Side-chain replacements in a minibinder against a DUF4440 protein

The starting design is a 93-residue minibinder that lies against a DUF4440 domain-containing protein from Chitinibacteraceae.

Target sequence: MQTANLLDQLRTAEVRLHGTQIRQDHEQLCQLLHANFVEIGRTGLQFDRANIIEALKVETPYRVWSQDYELQVFSPELVLLRYKSAKLLDDDQLANCAVRSSIWKLEAENWQMIFHQGTAIEAFKKTQNYS

Starting design: MIKILAIFYDENGKPNVIYEEADPENDESIRRALEKIVEKAKNAEHVKVYALKEDGESLTKEELPSVFVEVLGGIKAEIILDKDPFEEELDLF

Computed backbone of the complex, before any changes:
Amino acid sequence: MQTANLLDQLRTAEVRLHGTQIRQDHEQLCQLLHANFVEIGRTGLQFDRANIIEALKVETPYRVWSQDYELQVFSPELVLLRYKSAKLLDDDQLANCAVRSSIWKLEAENWQMIFHQGTAIEAFKKTQNYS
Amino acid sequence: MIKILAIFYDENGKPNVIYEEADPENDESIRRALEKIVEKAKNAEHVKVYALKEDGESLTKEELPSVFVEVLGGIKAEIILDKDPFEEELDLF
């Protein structure tokens, strides 16, 4: 199914952005983040792609857990991805649980994230073998 | 090295994020980093400045070099200690 394949493709791209290697790599960030990318931060500030790339230089590596990905297709080139995420602690517990929304836009043949926002939620239970 | 992160709205209301590194035992190194922040943030109404160790922990008040207060005192800066900017402001993907 085209929708199921697209879900798997975009979930994979989202999970790549959670990885420390990608988060510290300017070139790969520019490949995955659209030039017009916007992140809405915890206090409501809007950060553009350059702001995010700069902030990630400060970030201490951590592991991300994510699950419950849902895809909503608005057009062949514009989709919304929603999922739950958390910081995966050394004892396998979850911290900083959030629901997240990202909008992905197809430019030429490359999907790029153009919008992201998280909303804090209560802890959720991990599903089996997801990451 | 320490990591210095400044987050502010400029005079046009646009968010800015500035990252600098400095040697915590070299006041001139710190001064150069902070002056870059001051140059871009001099007209901002509220500049949040975080100073972090390599492991991501914030400097304590006792660890903060006095040059921070000296240089940032010329702008409307708040030096934020004991907090994680990724928990307070940035909430990244």

The binder's first two strands cover target L45 to F47 and the target helix running through N51 to V58. Its third helix sits by target R42, T43 and E59, and its tail, L90 to F93, reaches target R100 and a largely nonpolar cluster around target L33 and F37. Residues belong to the binder unless marked as the target's.

All structures and binding outcomes here are predictions from modeling, not measurements. Each candidate is made from the running best, initially the starting design, and compared with it.

1. In the second strand, P15 touches target Q46, and Y19 lies on target E54, K57 and V58. Is it true that P15I with Y19V would impair recognition? Prediction: Not true; recognition would improve greatly, and this becomes the running best. I15 rests on target L45 and F47, while V19 keeps target E54 and V58 and adds a backbone hydrogen bond to the former. Both new residues are beta-branched and suit a strand, which may help alongside the added nonpolar contact.

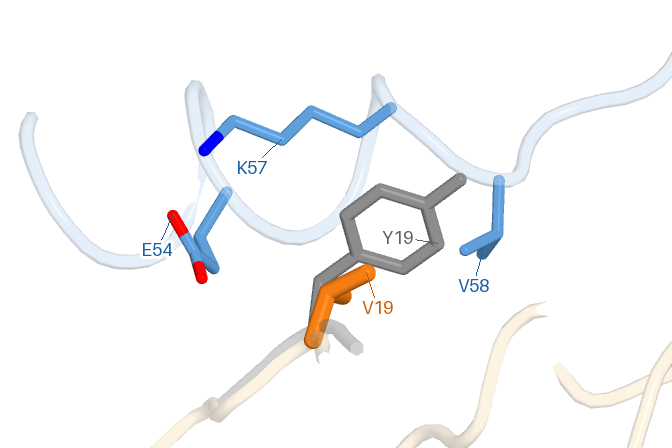
Y19V beside target E54, K57 and V58, with the old side chain gray, the new one orange and target residues blue. Only one of the repeated predictions is pictured each time, with dashes for its possible hydrogen bonds; some don't hold up in repeat predictions, and the text doesn't count them.

2. In the third helix, F86 lies against target V58 and E59, and E87 hydrogen-bonds to target N96. If we make F86D and E87N, do we lose affinity? Prediction: Yes, modeled affinity falls, and neither is kept. N87 retains the hydrogen bond. D86 bonds to the backbone of target T60 but leaves target V58 and puts a negative charge near target E59, a likely source of repulsion.

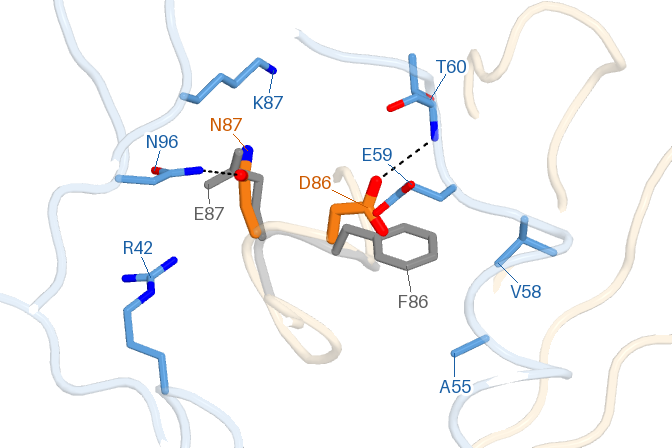
F86D and E87N with target V58, E59, T60 and N96.

3. V19 contacts target E54 and V58, and L90 in the tail covers target F47 and A55. How would V19I with L90G affect complex formation? Prediction: It is expected to be strongly disfavored, so the running best stands. No reliable bound arrangement emerges, leaving no contacts to read. Glycine removes a nonpolar side chain and may loosen the tail, though the larger residue at 19 could also contribute.

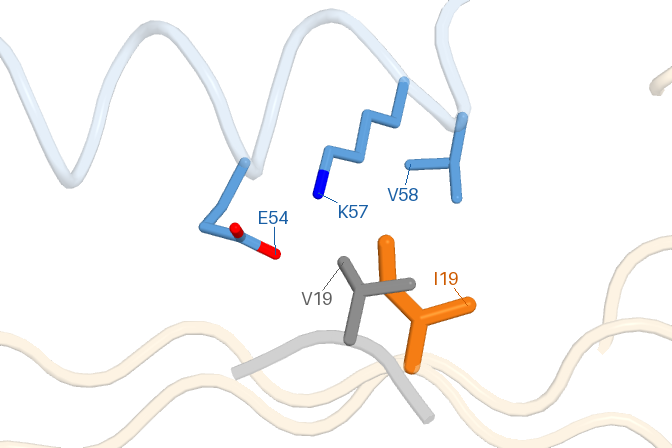
V19I with target E54, K57 and V58.

4. L90 sits on target F47 and A55, while D91 forms salt bridges with target R42 and R100. Would one anticipate weaker binding with L90F and D91W? Prediction: No, comparable binding is anticipated, and the running best is unchanged. F90 covers the same patch. W91 gives up the salt bridges but spreads over target G41, R42, A98 and G118 to A120, so added surface contact may offset the lost charge pairing.

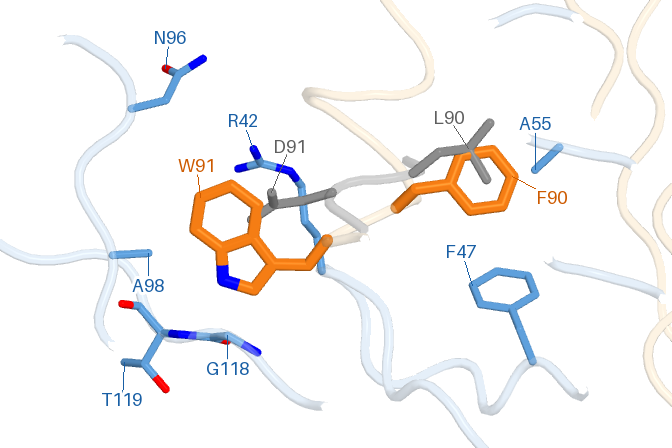
D91W and L90F with target R42, F47, A55, A98 and G118.

5. I18 only grazes target E54, while V19 contacts target E54 and V58. Would I18V with V19L count as affinity-maturing? Prediction: No, the pair erodes computed affinity and is dropped. V18 has no lasting contact. L19 reaches target K57 but loses the backbone hydrogen bond to target E54, suggesting that a longer side chain seats the strand less well.

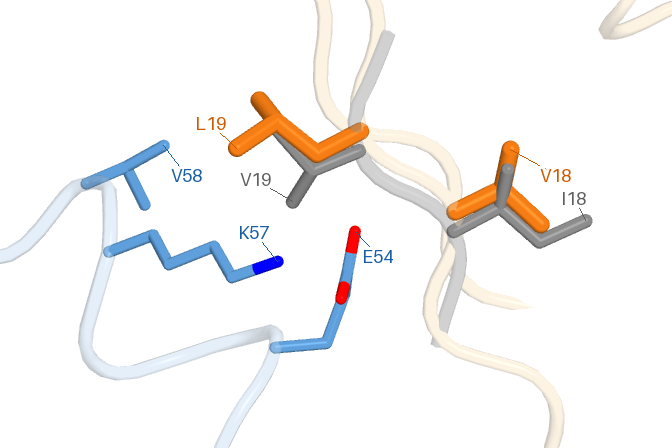
V19L and I18V with target E54, K57 and V58.

6. K14 in the second strand pairs with target D48, and the terminal F93 nestles among target L17, L33, F37, I52 and H116. What do K14L and F93E do to affinity? Prediction: They lower it in the model, and are not kept. E93 leaves that cluster for target S85 and a salt bridge with target R100. L14 takes over target L45 and F47 from I15. Losing the buried ring is a plausible cost, as is the rearranged strand contact.

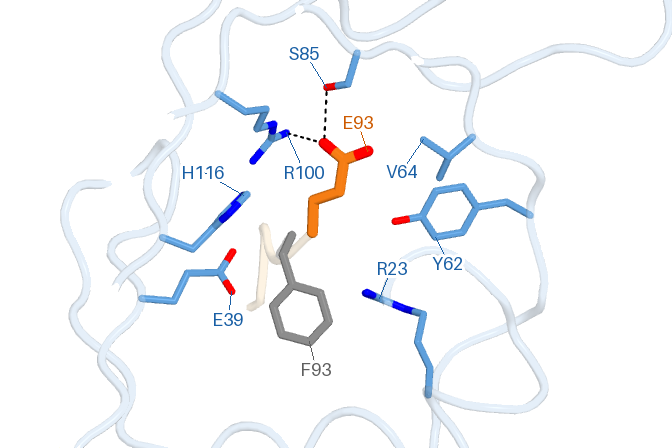
F93E with target R23, E39, S85, R100 and H116.

7. I15 covers target L45 and F47, and F86 touches target V58 and E59. Is it true that I15K with F86I would impair recognition? Prediction: True, recognition is expected to suffer, and the running best stays. K15 hydrogen-bonds to target Q46 and N51, but neither it nor Y9 now touches target L45, and K14 loses its salt bridge. I86 keeps only target E59. The new polar contacts apparently do not repay these losses.

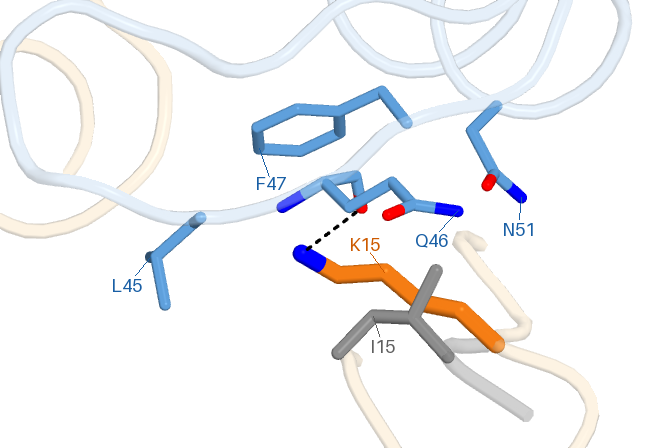
I15K with target L45, Q46, F47 and N51.

8. L5 in the first strand just brushes target V58, and E87 hydrogen-bonds to target N96. What happens to complex formation with L5A and E87L? Prediction: It is predicted to be strongly disfavored, and both are discarded. L87 now meets target V58, F86 moves to target L45, and I15 and V17 each lose contact with part of the target strand. The binder appears to shift, perhaps because alanine supports its sheet poorly or because L87 favors a nonpolar partner.

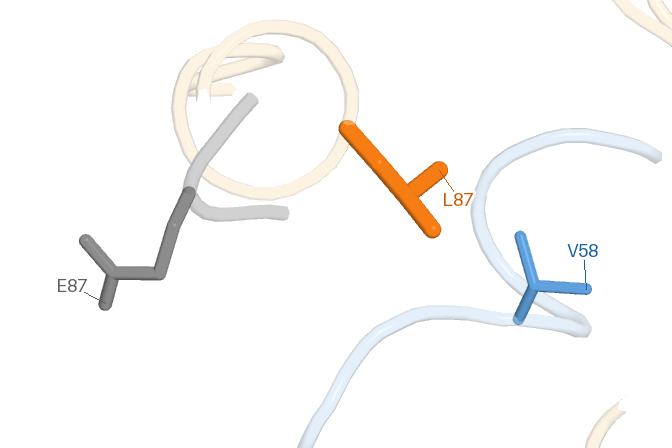
E87L near target V58, with the old binder laid onto the new pose.

9. The loop residue D55 makes a backbone hydrogen bond to target T60, and F86 rests on target V58 and E59. Would one expect the D55K, F86V candidate to bind less well? Prediction: No, similar binding is expected, and the running best is retained. K55 scarcely reaches target T60, and V86 keeps only target E59. L5 settles against target V58, which may compensate for the missing ring.

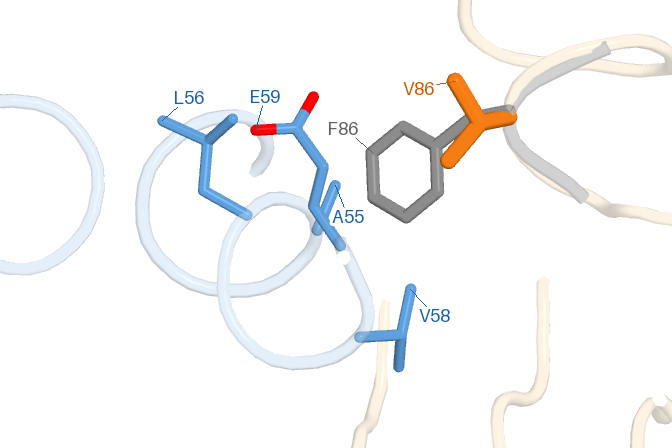
F86V with target A55, L56, V58 and E59.

10. L5 lightly touches target V58, and V17 in the second strand fits among target F47, N51, E54 and A55. Would one anticipate poorer binding from L5E with V17L? Prediction: Yes, much weaker binding is anticipated, and the pair is dropped. The model finds no dependable placement for the binder. A charge beside nonpolar surface and crowding at 17 are both possible causes, but no contacts are available to confirm either.

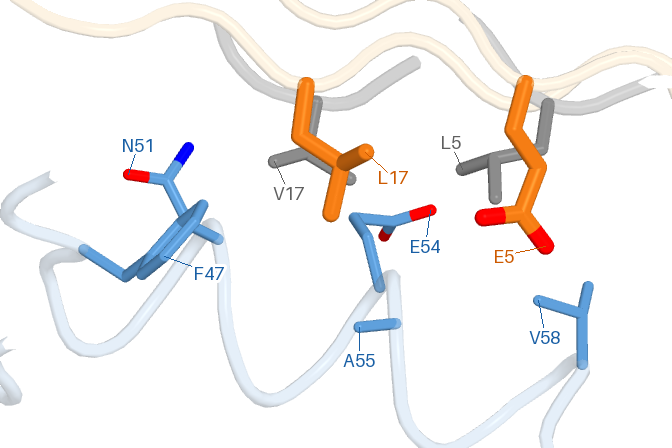
V17L and L5E with target F47, N51, E54, A55 and V58.

11. L52 in the third strand touches target V58, while the binder's loop residue S58 has no stable partner on the target. Would L52F with S58P mature affinity? Prediction: Yes, computed affinity rises, and this becomes the running best. F52 stays on target V58, and P58 remains out of contact. K3 now hydrogen-bonds to the backbone of target V58, G56 bonds to target T60, and E87 pairs with target K87, although some contact with target E54 is lost. The ring may fill space better, or proline may stiffen the loop.

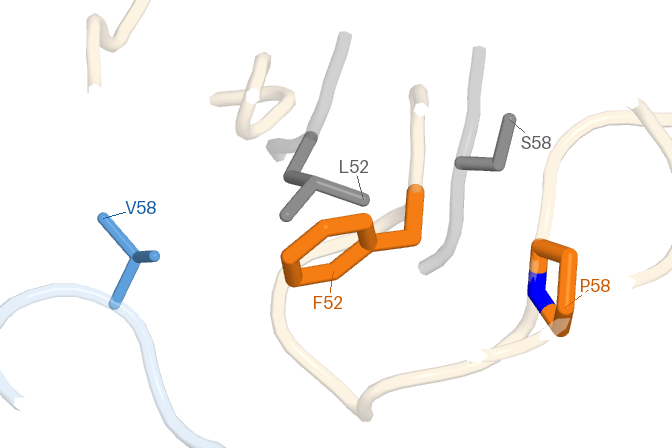
L52F and S58P with target V58.

12. L5 now rests on target A55, and F86 on target A55, V58 and E59. What do L5A and F86Q do to affinity? Prediction: They lower modeled affinity sharply, and neither is kept. A5 only skims target V58, and Q86 hardly meets target E59. Both withdraw nonpolar surface from the target helix. With candidate 8, this suggests that position 5 needs bulk, though L5A is never tested alone.

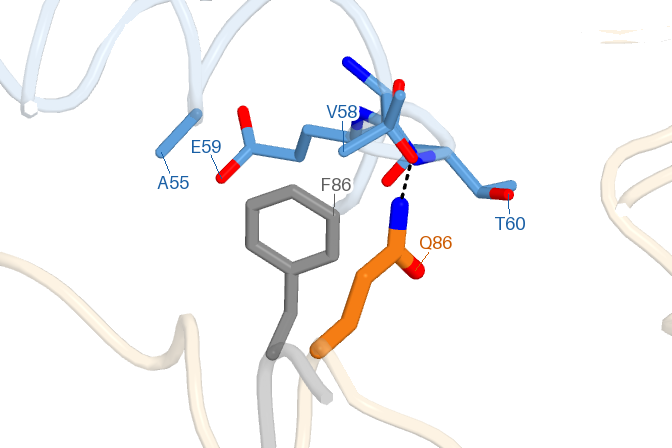
F86Q with target A55, V58, E59 and T60.

13. K3 in the first strand touches target V58 and hydrogen-bonds to its backbone, while E89 in the third helix contacts target T43 and L45. Is it true that K3A with E89D would impair recognition? Prediction: Not true; predicted recognition stays steady, and the running best stands. A3 still touches target V58, and D89 preserves a hydrogen bond to target T43. The lysine's hydrogen bond seems dispensable.

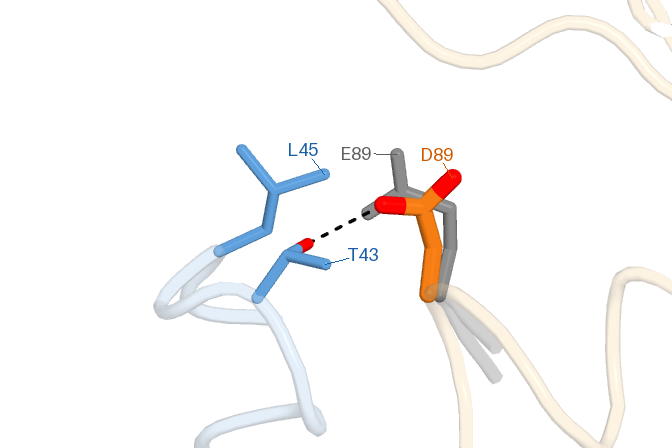
E89D with target T43 and L45.

14. L90 covers target F47 and A55, and F93 occupies the cluster around target L33 and F37. If we make L90M and F93Y, do we lose affinity? Prediction: Yes, affinity is predicted to fall, so both are set aside. M90 keeps the same partners, but Y93 moves to lie against target H18, R100 and H116. Its hydroxyl is probably a poor match for the nonpolar cluster, echoing the departure of glutamate in candidate 6.

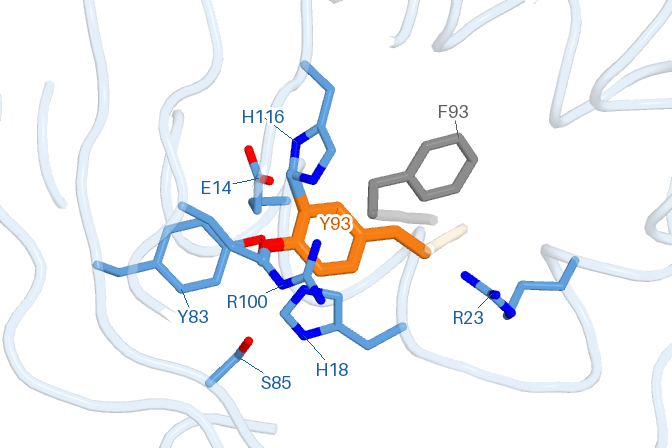
F93Y with target H18, R23, R100 and H116.

15. L5 touches target A55, and D91 forms a salt bridge with target R100. How would L5F with D91N affect complex formation? Prediction: It is predicted to be favored, and this becomes the running best. F5 stays on target A55, while I7 gains target F47 and V19 regains its bond to target E54. N91 touches target R42 and hydrogen-bonds to target R100 and the backbone of target G118. Fuller packing and the amide's ability to donate a hydrogen bond may both help.

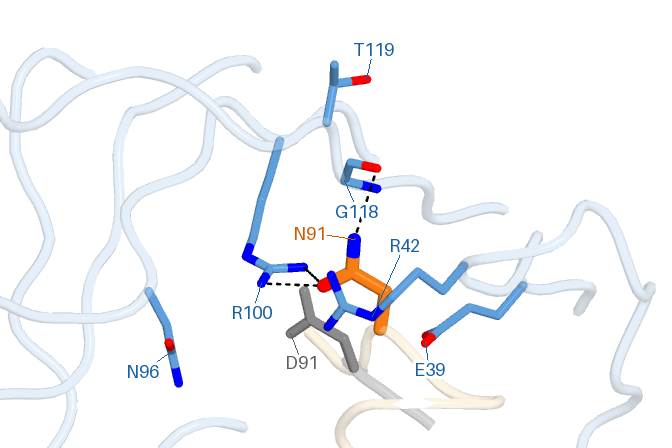
D91N with target R42, R100, G118 and T119.

16. E89 shares a backbone-to-backbone hydrogen bond with target R42, and N91 contacts target R42, R100 and G118. Would one anticipate weaker binding with E89L and N91L? Prediction: No, comparable binding is anticipated, and the running best is unchanged. L89 keeps the backbone bond, which needs no particular side chain. L91 trades side-chain hydrogen bonds for wider contact with target A98, T119 and A120, apparently an even exchange.

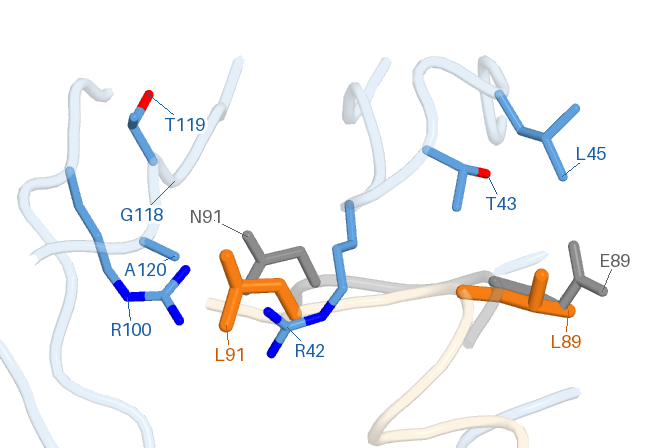
N91L and E89L with target R42, R100, G118, T119 and A120.

17. V19 lies on target E54, K57 and V58, while the loop residue E63 makes no sustained contact. Would V19Y with E63D be affinity-maturing? Prediction: No, it severely erodes computed affinity and is dropped. Y19 keeps the same partners, D63 stays out of contact, and K3 loses its bond to target V58. The contacts do not explain so large a fall, though it agrees with the apparent preference for valine in candidates 1, 3 and 5.

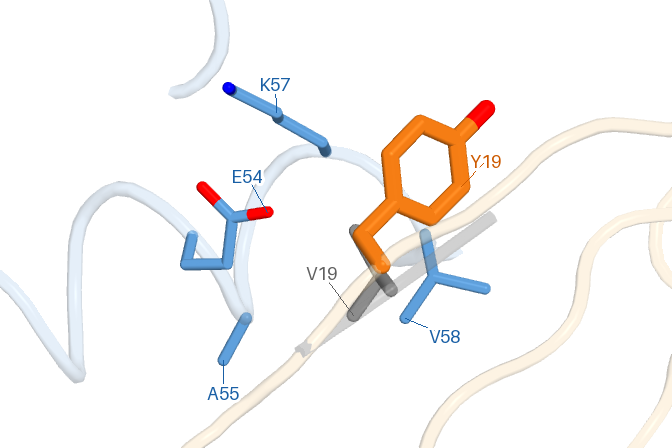
V19Y with target E54, A55, K57 and V58.

18. N91 hydrogen-bonds to target R100 and G118. L92 touches target I52 and L56, and its backbone bonds to target E39 and R100. What do N91D and L92F do to affinity? Prediction: They are expected to lower it, and are not kept. D91 forms salt bridges with target R42 and R100 but loses target G118. F92 touches more of the target yet loses its backbone bonds, so the tail may be seated less well.

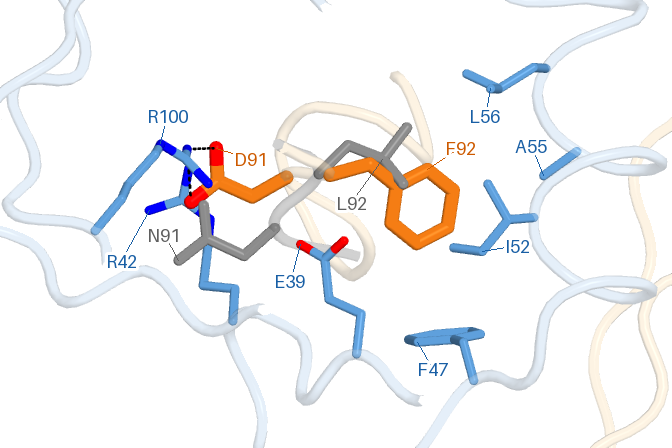
L92F and N91D with target E39, R42, I52, L56 and R100.

19. F52 rests on target V58, and N91 contacts target R42, R100 and G118. Is it true that F52V with N91D would impair recognition? Prediction: True, modeled recognition is greatly impaired, and the running best stands. V52 has no lasting target contact, and the backbone bonds from V19 and G56 disappear. D91 again pairs with target R100 and loses target G118. The steeper fall than in candidate 18 suggests that bulk at 52 matters, without isolating it.

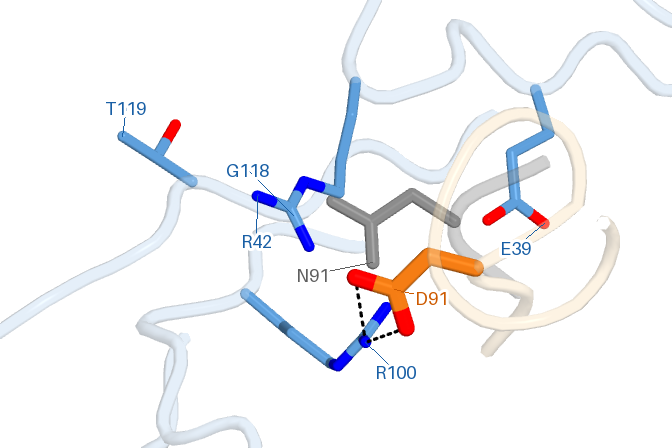
N91D with target E39, R42, R100 and G118.

The best design overall is candidate 15, which carries L5F, P15I, Y19V, L52F, S58P and D91N. It is predicted to bind far better than the starting design, and its interface is modeled with confidence.

Final design: MIKIFAIFYDENGKINVIVEEADPENDESIRRALEKIVEKAKNAEHVKVYAFKEDGEPLTKEELPSVFVEVLGGIKAEIILDKDPFEEELNLF

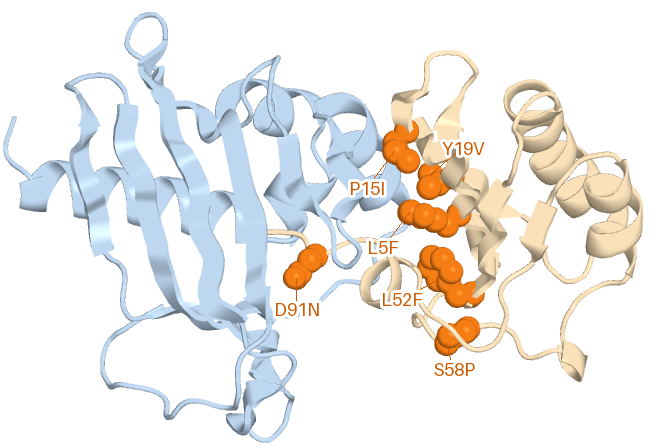
The whole final complex, with the target pale blue, the binder pale orange and side chains that differ from the start as orange spheres.

Because replacements come in pairs, what this target wants at any one position is an inference. Along the binder's sheet, the predictions favor nonpolar side chains of the appropriate size: isoleucine at 15 over target L45 and F47, compact valines at 17 and 19 against the target helix, and phenylalanines at 5 and 52 on target A55 and V58. In the tail, they favor leucine at 92, phenylalanine at 93 in the nonpolar cluster, and leucine or phenylalanine at 90. Position 91 appears to suit a neutral residue that reaches target G118, such as asparagine, despite the nearby target arginines.

Positions 3, 55 and 89 look tolerant, and 86 can accept valine. The predictions argue against a small or charged residue at 5, lysine at 15, larger side chains at 17 and 19, a smaller one at 52, polar residues at 86, glycine at 90, and a charge or hydroxyl at 93.